Scientist: The target is the copper chaperone PCu(A)C from Hyphomicrobiales: MLRASLLSLSLFATAAFAQDQDGHDHHLAEAGGLRAVHAWTNAGDGPDTLVYMEIENRSGREATLTGAHSDVAASATLVGLRNEGGELRMAEIDRMPLPDGSQLQLSPNGLAIRLSAMEGPLARGDSFDLTLTFGDADLDVHVDVEAGNATQHSHAGHAH

The starting design is a 71-residue minibinder: MIEELIKKIKKYFISELELEEAYEEGKKIYEEYKKVLKEVGDNDEKLEELYEFFEIFKWFFYYMESEMKRQ

Computed backbone of the complex, before any changes:
Amino acid sequence: MLRASLLSLSLFATAAFAQDQDGHDHHLAEAGGLRAVHAWTNAGDGPDTLVYMEIENRSGREATLTGAHSDVAASATLVGLRNEGGELRMAEIDRMPLPDGSQLQLSPNGLAIRLSAMEGPLARGDSFDLTLTFGDADLDVHVDVEAGNATQHSHAGHAH
Amino acid sequence: MIEELIKKIKKYFISELELEEAYEEGKKIYEEYKKVLKEVGDNDEKLEELYEFFEIFKWFFYYMESEMKRQ
Repeated sequence: MLRASLLSLSLFATAAFAQDQDGHDHHLAEAGGLRAVHAWTNAGDGPDTLVYMEIENRSGREATLTGAHSDVAASATLVGLRNEGGELRMAEIDRMPLPDGSQLQLSPNGLAIRLSAMEGPLARGDSFDLTLTFGDADLDVHVDVEAGNATQHSHAGHAH
Repeated sequence: MIEELIKKIKKYFISELELEEAYEEGKKIYEEYKKVLKEVGDNDEKLEELYEFFEIFKWFFYYMESEMKRQ
């Protein structure tokens, strides 16, 4: 699953289908040099969902994602691959550090934000807000709901 | 060259190194990645596989770097 973000460039739709008319779109959230790009999750009925995005730190200082919150879920946790006794497993993690000038791709089977006890099902085409906590700073992000079998966000000209 | 680096990264993920050794080994892997990118062309599927493993590696490396600063 590590290749999901790289493979989506070729499969489903052109940029014209997903384009916003005026370039004011929900695909980029930015505050204080912290950026979240193309946040998405899968449609589904489950009590939990995983949220993915690219996070960039252009702030001039180290930044660390320590938590998240959304009104559509009872709680949010950070999850990522960890070495647990010689095996890689997705597990809860306490933070995602981002050195100045760095970026991390939250993608299936790597890193994600888990929303738990969702208020209700998510349908393709829905969206909701998610607040990322970077210590004493917050970043408000719009999350798009993609098809239940999606492995990448489709609105940037890449289809599932 | 790419395949050798991918194998090294995979072994690194499951290594039982203590924090300081893991961080020092991680720095070597990061430098090797930069060298490999300079030496190879932008032309095949192995490069995409390398990018995927390196994204996971970055998470491990940044986390260990953060832990080193907390000591």

Where does it sit?

Colleague: Mainly on strands and loops between target Leu81 and Leu111. Binder helix 3 covers a hydrophobic patch and reaches target Arg95, while helix 1 meets target Asn83 and Leu88. All structures and outcomes here are computed, not measured.

Scientist: Does E52I disrupt association with the target?

Colleague: Yes, predicted association weakens. Binder Glu52, in helix 3, has no steady partner. Isoleucine reaches target Ser107, but the pose shifts, and target Leu81 loses its backbone hydrogen bond with binder Trp59 and its contact with binder Phe60.

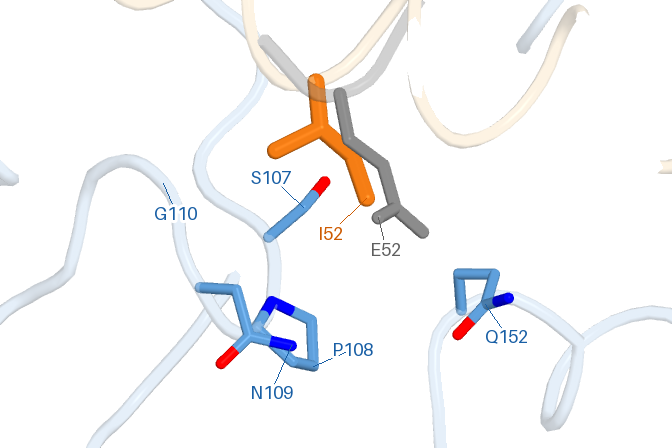
E52I near target Ser107 and Pro108, with the parent overlaid on the new pose, the old side chain gray, the new orange and target residues blue. The close-ups each come from a single predicted structure, whose polar contacts are dashed; the discussion ignores those that don't recur across predictions.

Scientist: Would I56V be a gain or a loss for binding?

Colleague: A predicted loss. The smaller helix 3 side chain keeps target Leu81 and adds Gly110, but the same Trp59 and Phe60 contacts disappear from the binder, which may outweigh that addition.

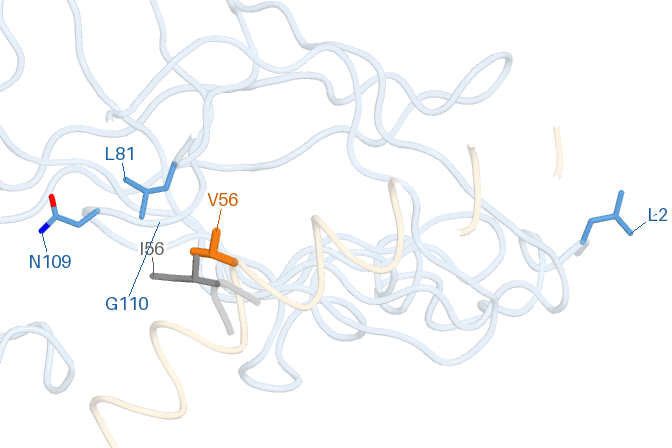
I56V near target Leu81, Asn109 and Gly110.

Scientist: After F13V/I56S/R70Q, does binding go down?

Colleague: Yes, it is predicted to fall. Binder residue 13 still touches target Leu88 but loses its backbone hydrogen bond to Asn83. Binder Ser56 and Gln70 only graze target Leu81 and Arg95, respectively, where their predecessors rest firmly. No single substitution can be blamed.

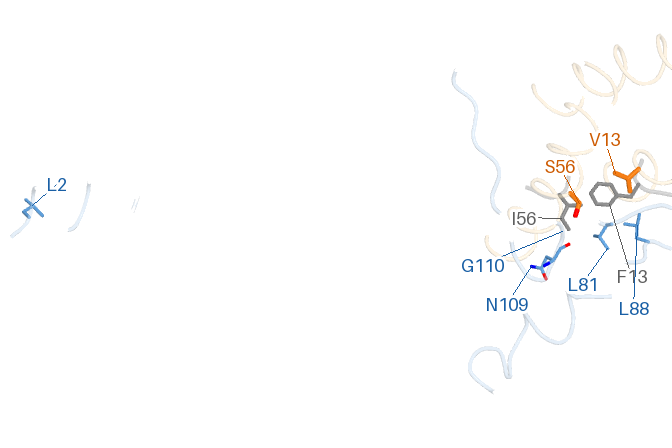
I56S and F13V with target Leu81, Leu88 and Gly110.

Scientist: Does Y63E disrupt association?

Colleague: Yes, severely in the prediction. Binder Tyr63, in helix 3, lies against target Asp94 and Arg95 and hydrogen-bonds to both. Glutamate forms a salt bridge with that arginine but abandons the aspartate, and binder Ser66 loses its hydrogen bond to the arginine. Negative charge beside target Asp94 may be unfavorable.

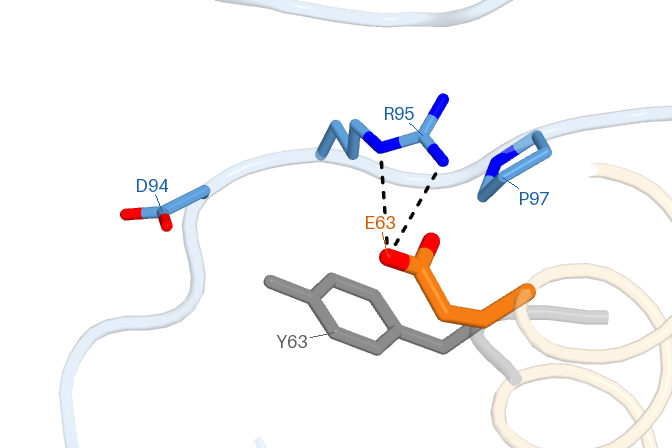
Y63E beside target Asp94, Arg95 and Pro97.

Scientist: Is R70F a gain or a loss?

Colleague: A large predicted loss. Binder Arg70, at the end of helix 3, leans on target Arg95 despite their like charges. Phenylalanine finds no lasting contact, and the pose shifts, breaking the contacts of binder Trp59 and Phe60 with target Leu81.

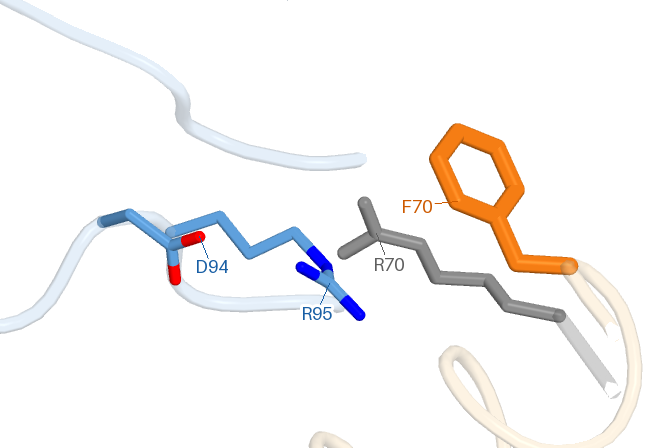
R70F with target Asp94 and Arg95.

Scientist: Does binding drop with R70E?

Colleague: Yes, predicted binding drops sharply. Reversing the charge could in principle attract target Arg95, but no salt bridge forms. The original contact disappears and the pose shifts, much as with phenylalanine.

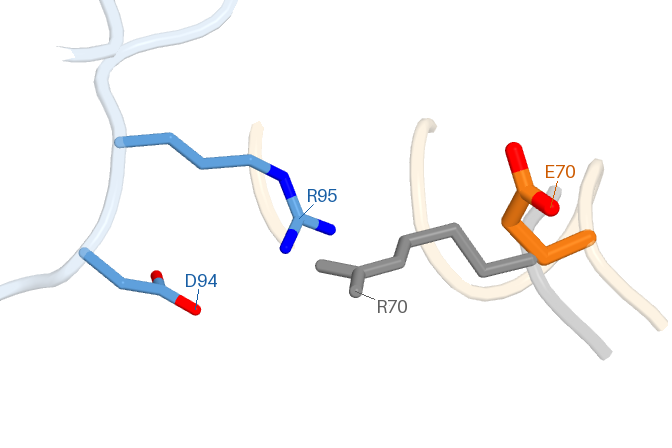
R70E with target Asp94 and Arg95.

Scientist: Does W59M disrupt association?

Colleague: No, predicted association improves, and this mutant becomes the parent. In helix 3, binder Trp59 touches target Ile93 and Leu111 and hydrogen-bonds to the Leu81 backbone. Methionine gives up that bond and nestles among target Leu81, Met96 and Leu111. A flexible nonpolar chain may fit this patch better than a rigid ring.

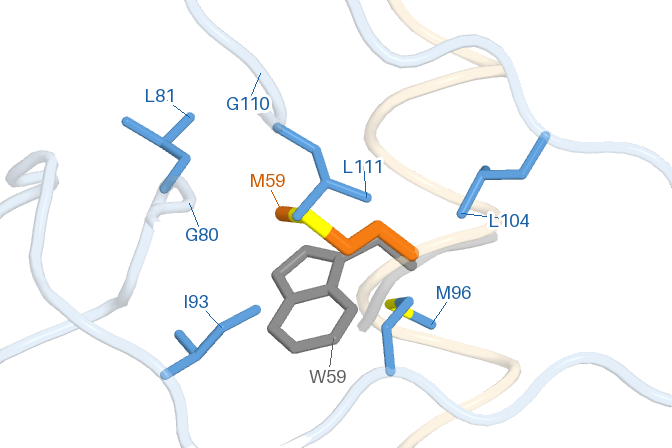
W59M among target Leu81, Ile93, Met96 and Leu111.

Scientist: Would F13L be a gain or a loss?

Colleague: A predicted gain, so it joins the parent. Leucine in helix 1 keeps phenylalanine's contact with target Leu88 and backbone hydrogen bond to Asn83, so those don't explain it. The benefit may arise elsewhere: binder Lys58 adds a hydrogen bond to target Gln103, and binder Phe60 reaches target Arg82.

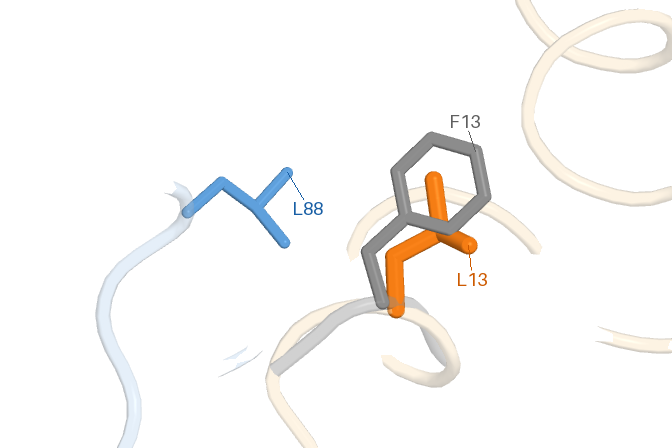
F13L beside target Leu88.

Scientist: After K58I/Y63R/E67F, does binding go down?

Colleague: Yes, steeply in the prediction, and the pose is different. In helix 3, binder Ile58 trades lysine's hydrogen bonds with target Gln103 for more nonpolar contacts. Binder residue 63 leaves target Asp94 and Arg95, bringing its new positive charge near target Arg82. Binder Phe67 loses glutamate's salt bridge to target Arg95. Their individual costs can't be separated.

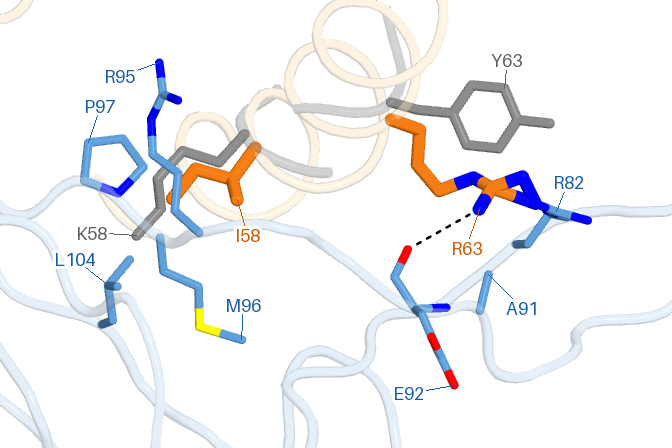
K58I and Y63R with target Arg82, Arg95, Met96 and Leu104, the parent overlaid on the new pose.

Scientist: Does I14L/E52I/I56V disrupt association?

Colleague: No, it is predicted to strengthen, and all three enter the parent. In helix 1, binder Leu14 keeps isoleucine's backbone hydrogen bond to target Asn83 and contacts with Gly86 and Leu88, adding packing against Asn83 and Glu87. Binder Val56 extends from target Leu81 to Gly110 and Leu111, while binder Ile52 only brushes the target around Pro108. E52I and I56V each hurt the starting design, so either I14L compensates or the changed surroundings suit them better.

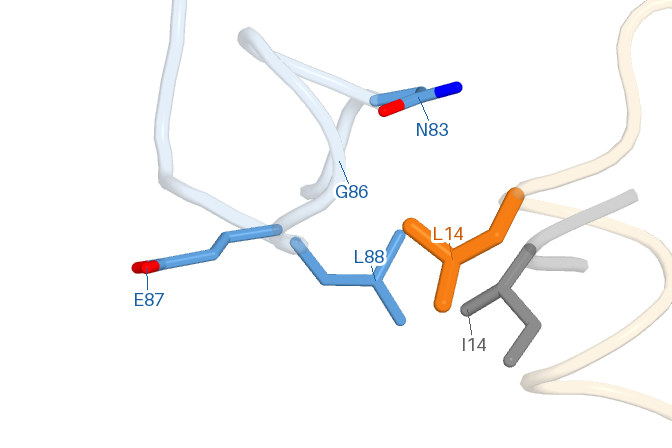
I14L beside target Asn83, Gly86, Glu87 and Leu88.

Scientist: Is V56A a gain or a loss?

Colleague: A predicted loss. Alanine keeps target Leu81 but loses Gly110 and Leu111, and binder Phe60 leaves target Arg82 and Ile93. A lone methyl group is probably too small here.

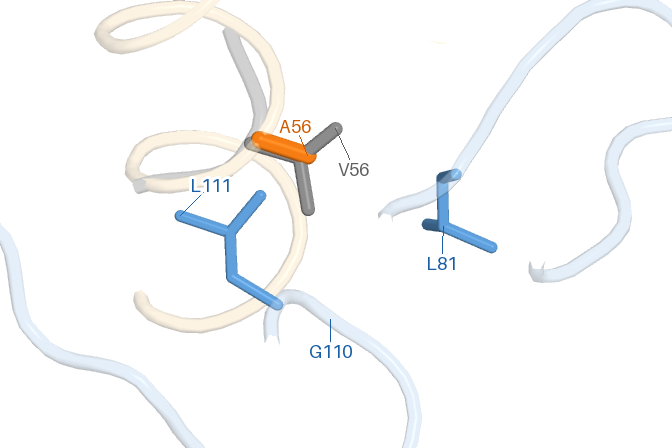
V56A with target Leu81, Gly110 and Leu111.

Scientist: Does binding fall with K10R/E48K/Y62R?

Colleague: Yes, predicted binding falls greatly, with no reliable placement of the binder. In the parent, binder Lys10 touches target Leu88, binder Glu48 has no steady partner, and binder Tyr62 lies against target Pro99, Ser102 and Leu104. Losing that ring or adding positive charge could matter, but neither is isolated.

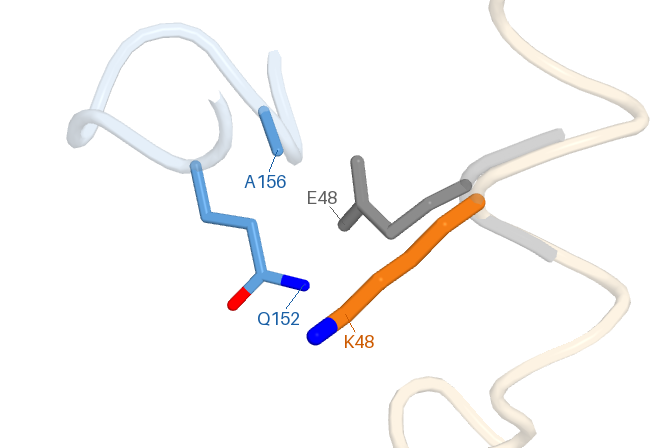
E48K with target Gln152 and Ala156, the mutant overlaid on the parent's pose.

Scientist: Does R70Y disrupt association?

Colleague: No, predicted association is about the same, so the parent stays. Tyrosine removes the like charge near target Arg95 and instead touches and hydrogen-bonds to target Glu62. Phenylalanine and glutamate find no such partner, though their parent is different too.

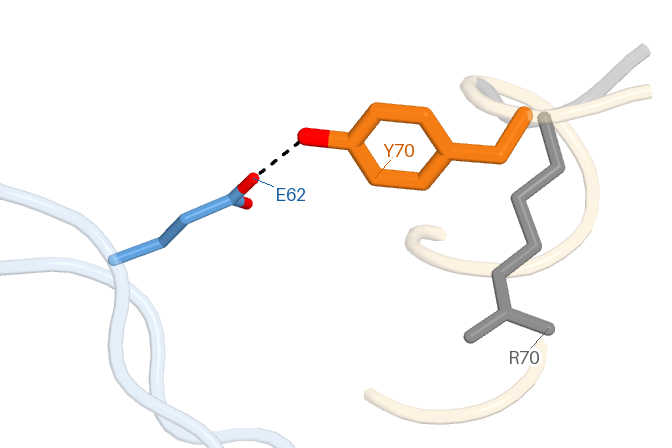
R70Y beside target Glu62, the parent overlaid on the new pose.

Scientist: Would M59K be a gain or a loss?

Colleague: A large predicted loss, leaving the pose uncertain. Binder Met59 now sits among target Ile93, Met96, Leu104 and Leu111. Lysine is similarly long and flexible, but burying its charge among nonpolar side chains is probably costly.

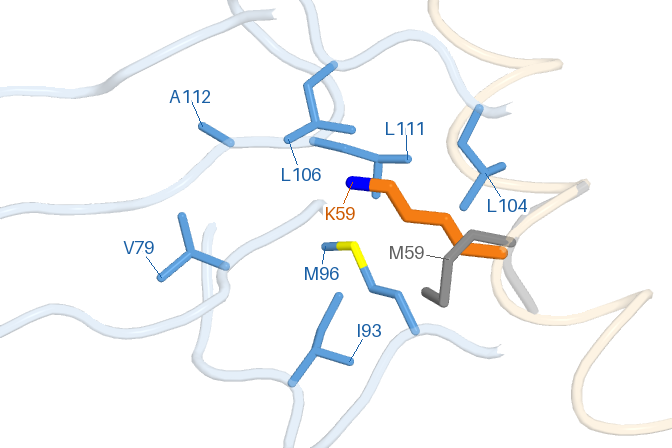
M59K among target Ile93, Met96, Leu104 and Leu111, the mutant overlaid on the parent's pose.

Scientist: After Y63L, does binding go down?

Colleague: No, predicted binding stays about level, and the parent is kept. Leucine loses tyrosine's hydrogen bonds to target Asp94 and Arg95 but still covers Arg95 and Pro97, and binder Tyr62 also reaches that proline. Alongside Y63E, this suggests that uncharged bulk matters more than those bonds.

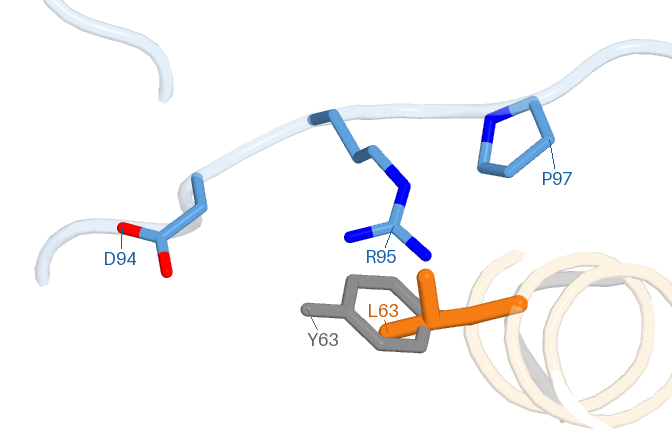
Y63L beside target Asp94, Arg95 and Pro97.

Scientist: Does E67W disrupt association?

Colleague: Yes, modelled association weakens. Binder Glu67 forms a salt bridge with target Arg95, whereas tryptophan finds no stable contact. The pose shifts and binder Ser66 loses its hydrogen bond to that arginine, suggesting that the bridge steadies this end of helix 3.

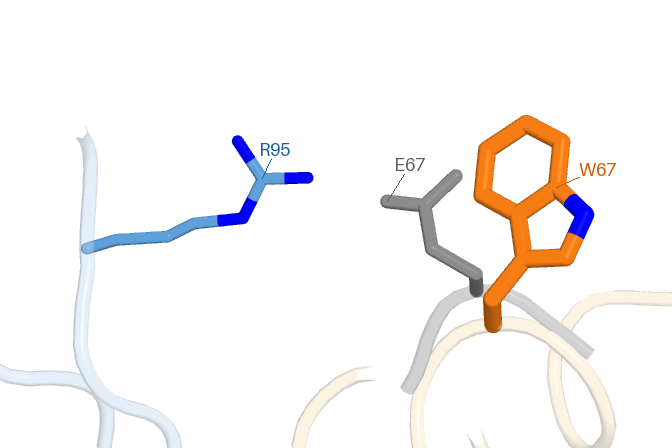
E67W with target Arg95.

Scientist: Which design is best overall?

Colleague: The one carrying F13L/I14L/E52I/I56V/W59M, predicted to bind far better than the start, with a confidently modelled interface: MIEELIKKIKKYLLSELELEEAYEEGKKIYEEYKKVLKEVGDNDEKLEELYIFFEVFKMFFYYMESEMKRQ

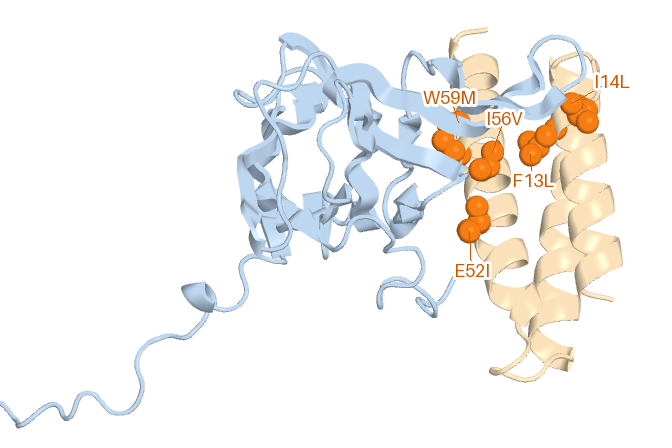
The whole final complex, with the target pale blue, the binder pale orange and side chains that differ from the start as orange spheres.

Scientist: What does this target want from a binder?

Colleague: The predictions favor moderately sized nonpolar side chains at the center: binder Met59 among target Ile93, Met96, Leu104 and Leu111, and binder Val56 against target Leu81, although valine succeeds only in combination. In helix 1, they favor leucines at binder positions 13 and 14 over target Leu88, with a backbone hydrogen bond to target Asn83.

Around target Arg95, they favor tyrosine or leucine at binder position 63 and glutamate at 67. Binder Lys58 and Tyr62 look worth keeping, though neither is changed alone, and position 70 accepts arginine or tyrosine.

They argue against lysine at binder position 59, alanine at 56, charge at 63, aromatics at 67 and, at least in the starting design, phenylalanine or glutamate at 70.